# Changing a minibinder against uroporphyrinogen III methyltransferase / synthase

The target is an archaeal uroporphyrinogen III methyltransferase / synthase, possibly just one domain of it.

Target sequence: MQNRKKIAVFRPENVLKKTKEIADRYGFDFFGFPLFELVEREGALAEIESVFVEGVDIAVFTSINGVKKTFGICNGKFNLKKKFQDDNVAVCAIGPATKAELANNGLHVHIMPVEYSSDGLKKVFGAIEVKDTRIVFLRSSEGGKDIITFLDGNGAFVTDIAIYNVNEIALAECEELFNELVWYGPDYVIFTSSMTFRIFLKHTKKLNIIEKVFENAKIVAIGDLTAETITEEGLNVDLIAQKSTISDLLKEIREDL

Starting binder, 63 residues: MYDEFREYLKKQKVKNYAQVIVLFHAFADSKGVTVDPDTEIDLFTELYKLGEIKEEYKKLKAQ

A model of the two together, with the target as the first chain:
């Protein structure tokens, strides 16, 4: 009759099954549902084809999903791997997970920042001569424009292609799940992005359930940016992951016990 | 390997520094050396600072 600690997680549908499997391995009870969907953007394929007519010197990928969605929309329609090879495109990955996904698609990574962030991208591109260089970003529509502005300011020709949109799931579509969350009574509520927290807060404020959800729960953030977003809204963050992976985060929570 | 790469680069038509990076990774691979961008970026930058590759790039760019 030992009760597992209860975790609540709000991740996109495509990763919830794997998140649950990891939680089970660390001995957690699990409740999770998505607060947004990743939807391939209409017209993205045409934009990819068009940018290669003008030429691409550097292609930048900032997430695993950016890689998967880009190759997915091109599959059977535009041989992206061959075009990168024929045109000698330098491939930039924001970090090791994105690099690994690019390798799974047969692309060698040439450029990667030391810090896996927009600031890290600025540092590595600041060290590289980018004037008159044609750079394409292949990422979500929600990507921050700070790096685009930086590269433009350094004389690069930057095309920022939104491969997919991040669509919020309306409260009407998930209200029952929020009511179930209250009855679930989690011991830990985990936020893996600032966007996820903002949608959570918007919906829980409308339902007036914030205090009920957090009554007996610790608030856990995947990283400093997410923690800052939570703190700015007046909530206390009980744990910030040392490494920004869900597996390491769950290991840290278990060790807290 | 870097002296060989400098001589190789002189024979290549490059449009920009991004192509130098691509050529260096391909050249190293042809010698059985894997260049890892998360650990080798400093080494590539050091070669650039040592002057000859940078000067060859500048000469090629001026064409």

The site combines nonpolar target residues (I58, A90, I111, M112, I128) with polar and charged ones (D57, N88, K99, H108, H110, E129). The starting binder meets it mainly through helix 2 and the flanking loops. All structures and binding outcomes here are computed predictions, not measurements.

Each mutant is built on the best design so far, the incumbent, and compared with it. Changes are always to the binder, and residues belong to the binder unless assigned to the target.

## K13E, H25Y, A26K and K54F

With K13E, H25Y, A26K and K54F, predicted affinity improves. Y25 gives up histidine's hydrogen bond to target H108 but still lies against target H108 and H110. K26 reaches far enough to hydrogen-bond to target N88, F54 meets target E129, and position 13 stays out of contact.

The binder also shifts, bringing F44 onto target K123, V124 and A127 while P37 and D38 leave target M112. No change can be credited alone, and all four are carried forward.

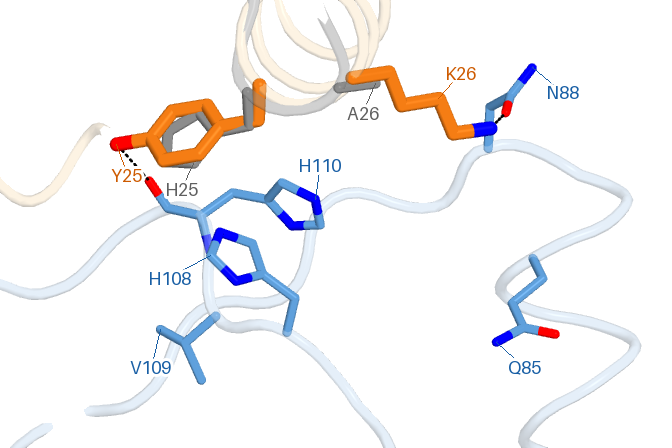
H25Y and A26K near target N88, H108 and H110, with old side chains gray, new ones orange and target residues blue. Here and below, any dashes link polar atoms that lie close in one sampled model; the discussion ignores those that don't recur across predictions.

## E40D

The model suggests that E40D lowers affinity. E40 rests against target V114, whereas D40 has no lasting contact. Aspartate keeps the charge but is a methylene shorter, so lost reach is the likely cause. E40 stays.

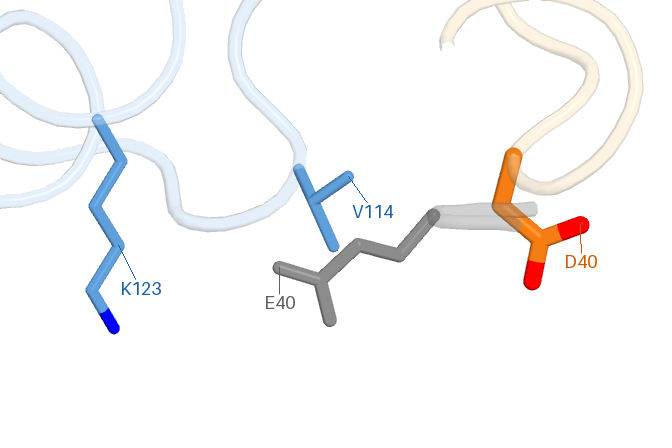
E40D near target V114 and K123.

## K26R

The binder with K26R is predicted to underperform the incumbent. Arginine keeps the hydrogen bond to target N88 and also bonds to the backbone of target Q85. These contacts do not explain the decline, a reminder that extra hydrogen bonding need not help. K26 stays.

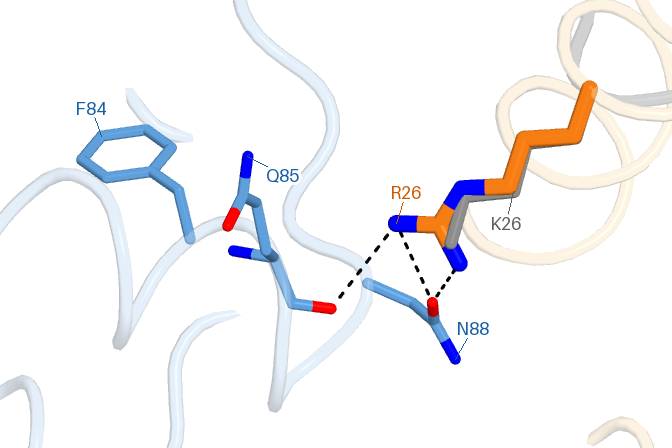
K26R near target F84, Q85 and N88.

## Y17R and I21A

Y17R and I21A together are unfavorable for predicted binding. R17 still touches target I128 and exchanges contact with target E129 for a hydrogen bond to the backbone of target A127. I21 sits against target I111, but the small A21 only grazes target H110. Lost nonpolar packing may be responsible, though neither change is tested alone. Both are dropped.

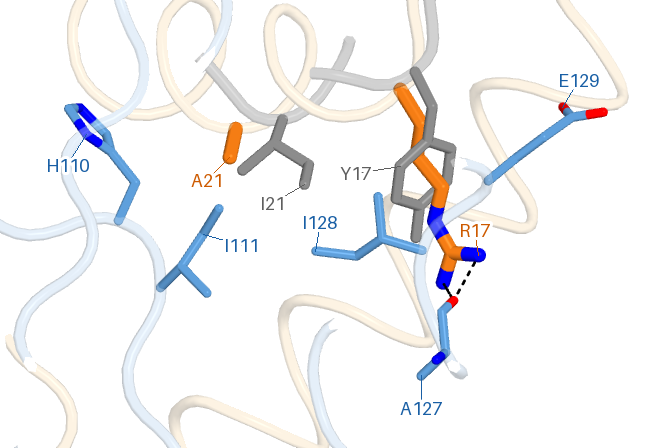
Y17R and I21A near target H110, I111, A127, I128 and E129.

## Q19N, T39S, L47Y and E55M

Q19N, T39S, L47Y and E55M reduce modelled engagement with the target. Y47 keeps leucine's contact with target I128 and extends to target V124, while F44 loses target K123 and V124. The larger ring may be crowding F44. N19 remains marginal, and S39 and M55 make no lasting contact. The incumbent stands.

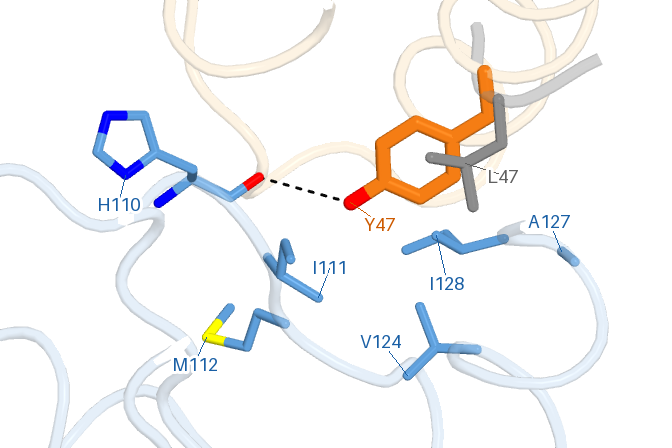
L47Y near target V124, A127 and I128.

## Y17E

With Y17E, predicted affinity improves. Glutamate preserves the contact with target I128 and gains a hydrogen bond to the backbone of target E129, while I21 moves from target I111 to I128. The new bond or the repacking may outweigh repulsion from the nearby negative side chain of target E129. Y17E is carried forward.

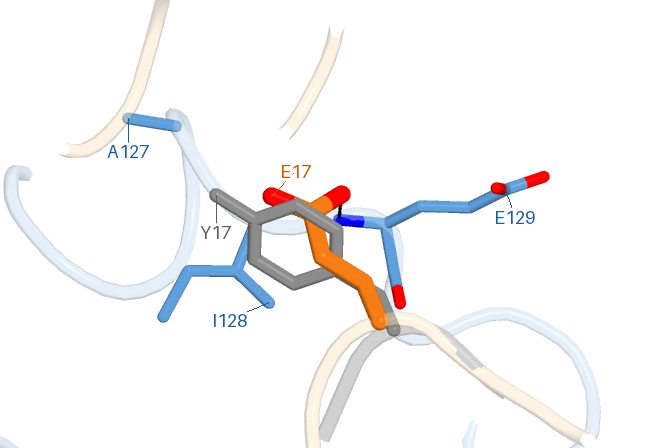
Y17E near target A127, I128 and E129.

## E17F, V22S, K26E and K49M

The model suggests that E17F, V22S, K26E and K49M leave affinity far lower. The mutant cannot be placed reliably, so only the old contacts offer clues. The changes replace the hydrogen-bonding E17 and K26 and put a small polar group where V22 fits against target N88, A90 and H110. Any of these could matter, whereas K49 has no lasting contact to lose. None is kept.

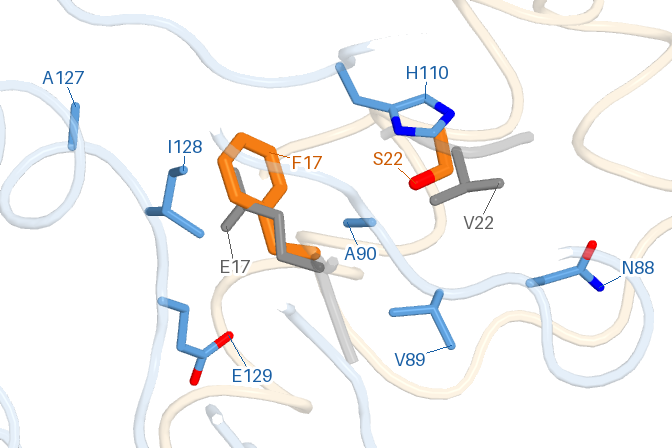
E17F and V22S, laid onto the incumbent's pose, near target N88, A90, H110, I128 and E129.

## A18P and T39S

The binder with A18P and T39S is predicted to outbind the incumbent. P18 retains alanine's contacts with target D57 and I58 and also reaches target I128 and T133. Nearby, K15 gains a salt bridge to target D57, and N16 meets target T133.

Proline is often tolerated at the start of a helix, and here its ring plausibly fills more of a partly nonpolar patch. S39 loses threonine's faint contact with target V114, and its own effect is not isolated. Both changes are carried forward.

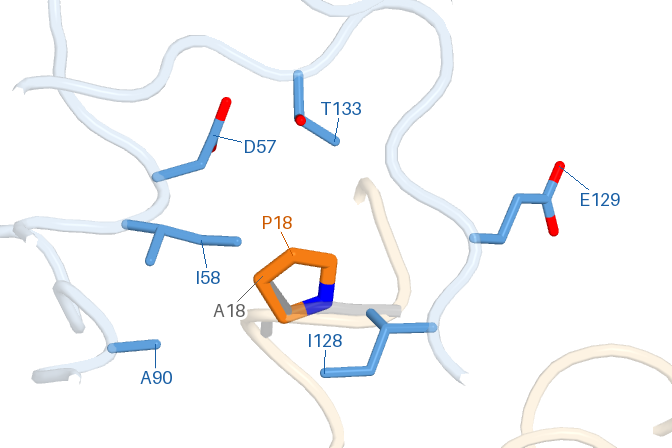
A18P near target D57, I58, I128 and T133.

## P18S, L43V, F44V and E55K

P18S, L43V, F44V and E55K are strongly unfavorable for predicted binding. S18 no longer reaches target I128 or T133, and the valines only skim the surface around target K123, V124 and A127 that L43 and F44 cover. K55 removes a like-charge pairing with target E129 but finds no partner. Thinner packing in both helices probably dominates, and the mutant is dropped.

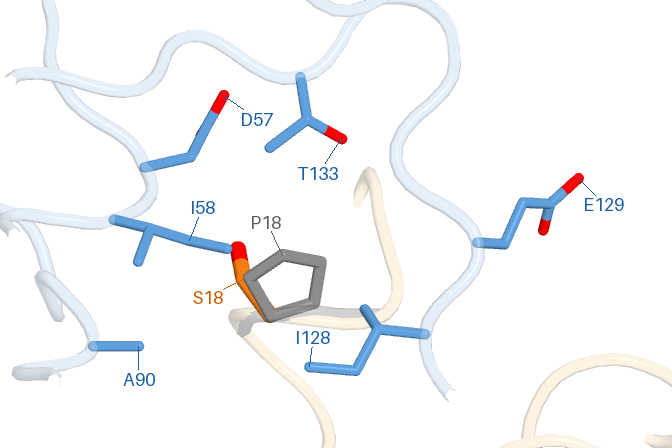
P18S near target D57, I58, I128 and T133.

## P37L

P37L reduces modelled engagement relative to the incumbent. P37 has no lasting target contact at this stage, and leucine merely brushes target V109 through M112, while L43 loses target V124. Proline's rigidity may help the loop position helix 3. P37 stays.

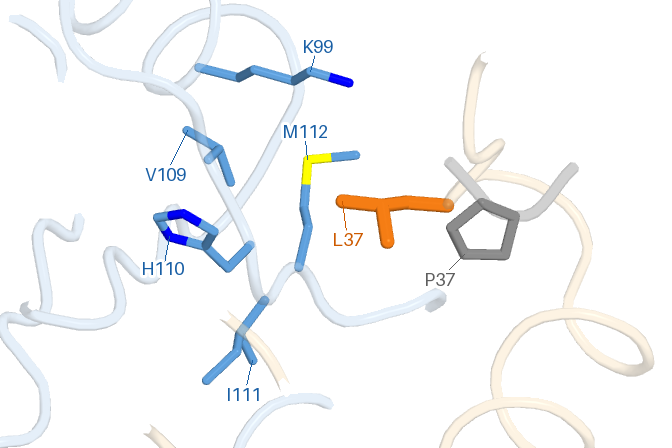
P37L near target V109, H110, I111 and M112.

## Q19G, Y25H, E40I and L43N

With Q19G, Y25H, E40I and L43N, predicted affinity worsens greatly. H25 recovers its hydrogen bond to target H108, but I40 loses target V114, and N43 trades packing against target V124 for a hydrogen bond to the backbone of target M112. Glycine removes marginal contacts and may loosen helix 2. The polar gains apparently cannot cover these costs, and the incumbent stands.

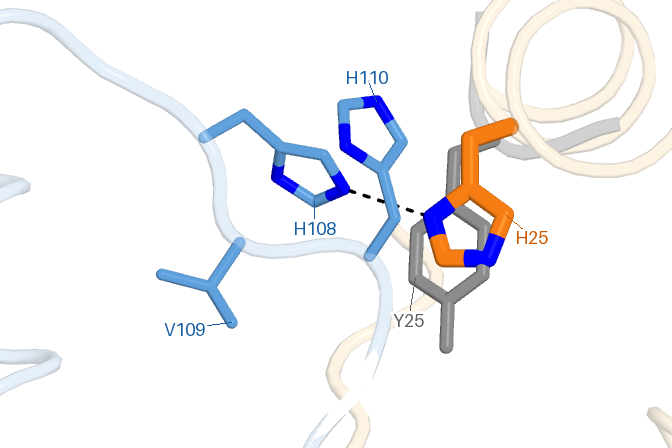
Y25H near target H108, V109 and H110.

## E17H, L23M, Y25M and D36E

The model suggests that E17H, L23M, Y25M and D36E leave affinity much lower. No dependable binding arrangement emerges. L23 and D36 are peripheral in the incumbent, so suspicion falls on replacing E17, which bonds to the target backbone, and Y25, whose ring meets the target histidines. All four are dropped.

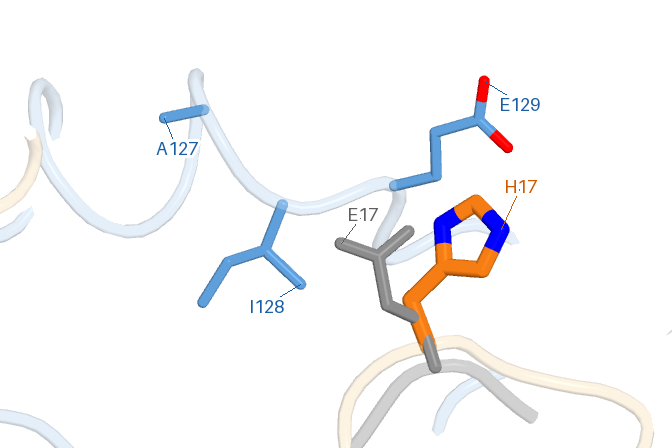
E17H near target A127, I128 and E129.

## V33Y and D42S

The binder with V33Y and D42S is expected to bind less well than the incumbent. Neither position holds a target contact before or after. Elsewhere, K15 loses its salt bridge to target D57 and F44 leaves target K123, suggesting an indirect effect whose route is unclear. Neither change is kept.

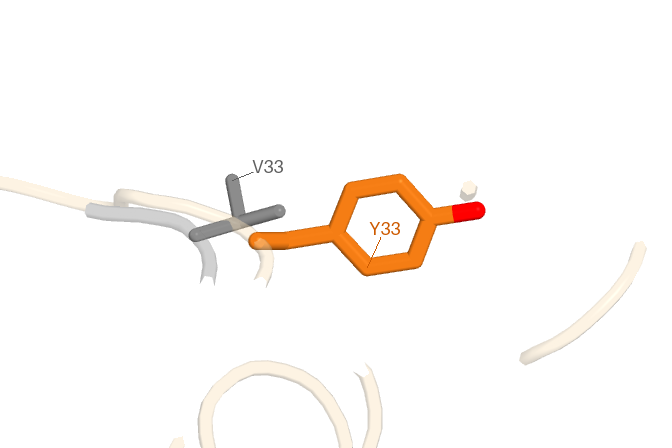
V33Y, with no target residue close enough to be drawn.

## K15P, V22A, Y25R and F44L

K15P, V22A, Y25R and F44L are highly unfavorable for computed binding. The mutant's position on the target is uncertain. It lacks the lysine that pairs with target D57, has less bulk at position 22, and loses the aromatic rings at 25 and 44. Their separate costs cannot be told apart, and the incumbent stands.

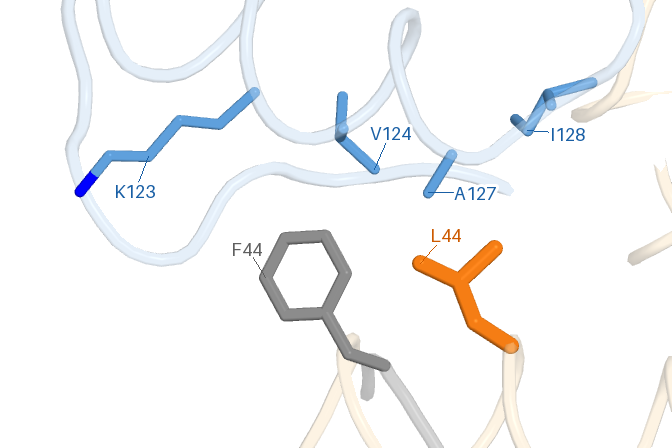
F44L, laid onto the incumbent's pose, near target K123, V124, A127 and I128.

## Y25W and K58Y

Y25W and K58Y sharply reduce modelled engagement. Again, there is no trustworthy placement to inspect. Tryptophan may be too bulky for tyrosine's place against target H108 and H110, and neutral Y58 cannot reproduce the salt bridge from K58 to target E129. Either could explain the drop, and neither is kept.

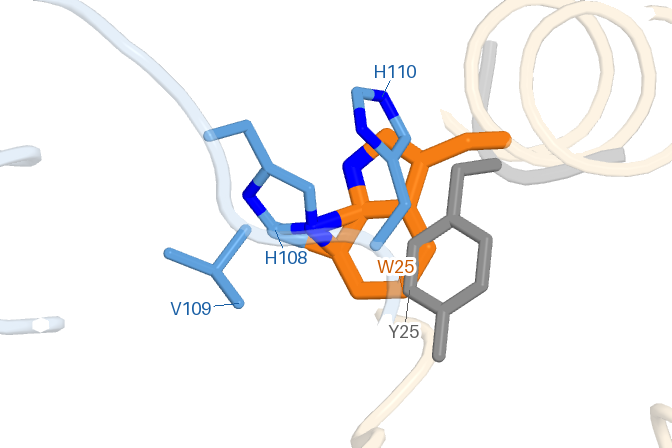
Y25W near target H108, V109 and H110.

## K15R and E40P

With K15R and E40P, predicted affinity worsens. R15 still pairs with target D57 and P40 still meets target V114, so the direct contacts explain little. L43 does lose target V124, perhaps because proline alters the start of helix 3. Both changes are dropped.

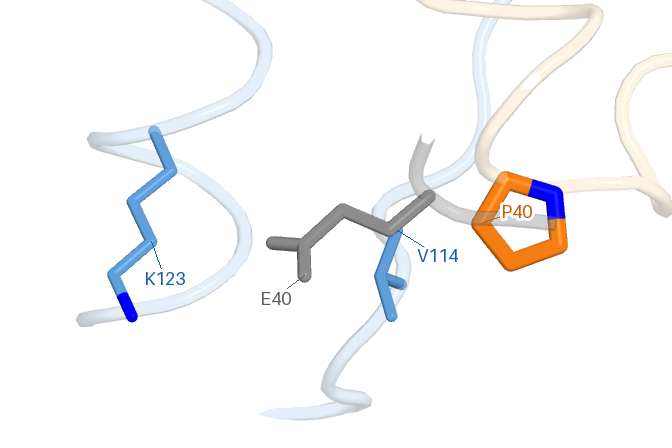
E40P near target V114 and K123.

## The resulting design

The best design overall carries K13E, Y17E, A18P, H25Y, A26K, T39S and K54F, and is predicted to bind far better than the starting binder.

Final sequence: MYDEFREYLKKQEVKNEPQVIVLFYKFADSKGVTVDPDSEIDLFTELYKLGEIFEEYKKLKAQ

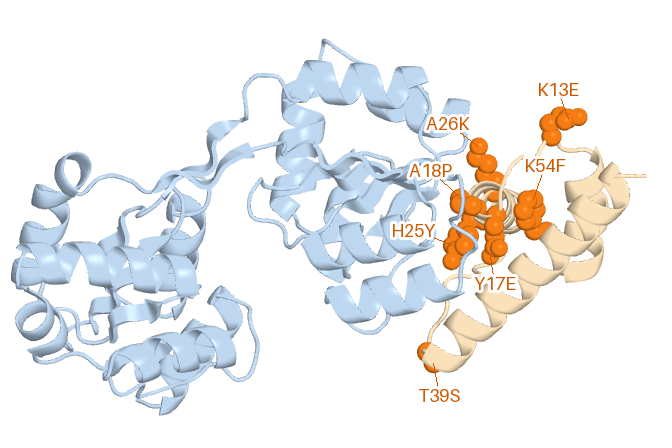
The whole final complex, with the target pale blue, the binder pale orange and side chains that differ from the start as orange spheres.

## What this target wants from a binder

Along helix 2, the predictions favor close nonpolar packing: P18 against target I58 and I128, I21 against target I128, V22 against target A90, and the ring of Y25 against target H108 and H110. Hydrogen bonds flank this stretch, from E17 to the backbone of target E129 and from K26 to target N88.

On helix 3, they favor substantial hydrophobic side chains, with L43, F44 and L47 covering target V124, A127 and I128, and a glutamate at 40 that reaches target V114. The favored design also pairs K15 with target D57 and K58 with target E129.

The clearest preferences come from single changes: glutamate over tyrosine at 17, lysine over arginine at 26, proline over leucine at 37, and glutamate over aspartate at 40. The rest are inferred from contacts and combined changes, where the predictions discourage shrinking the packing residues, making them polar, or enlarging Y25 or L47. They also give no reason to pursue a salt bridge from D38 to target K99, since every mutant that gains it is predicted to bind worse.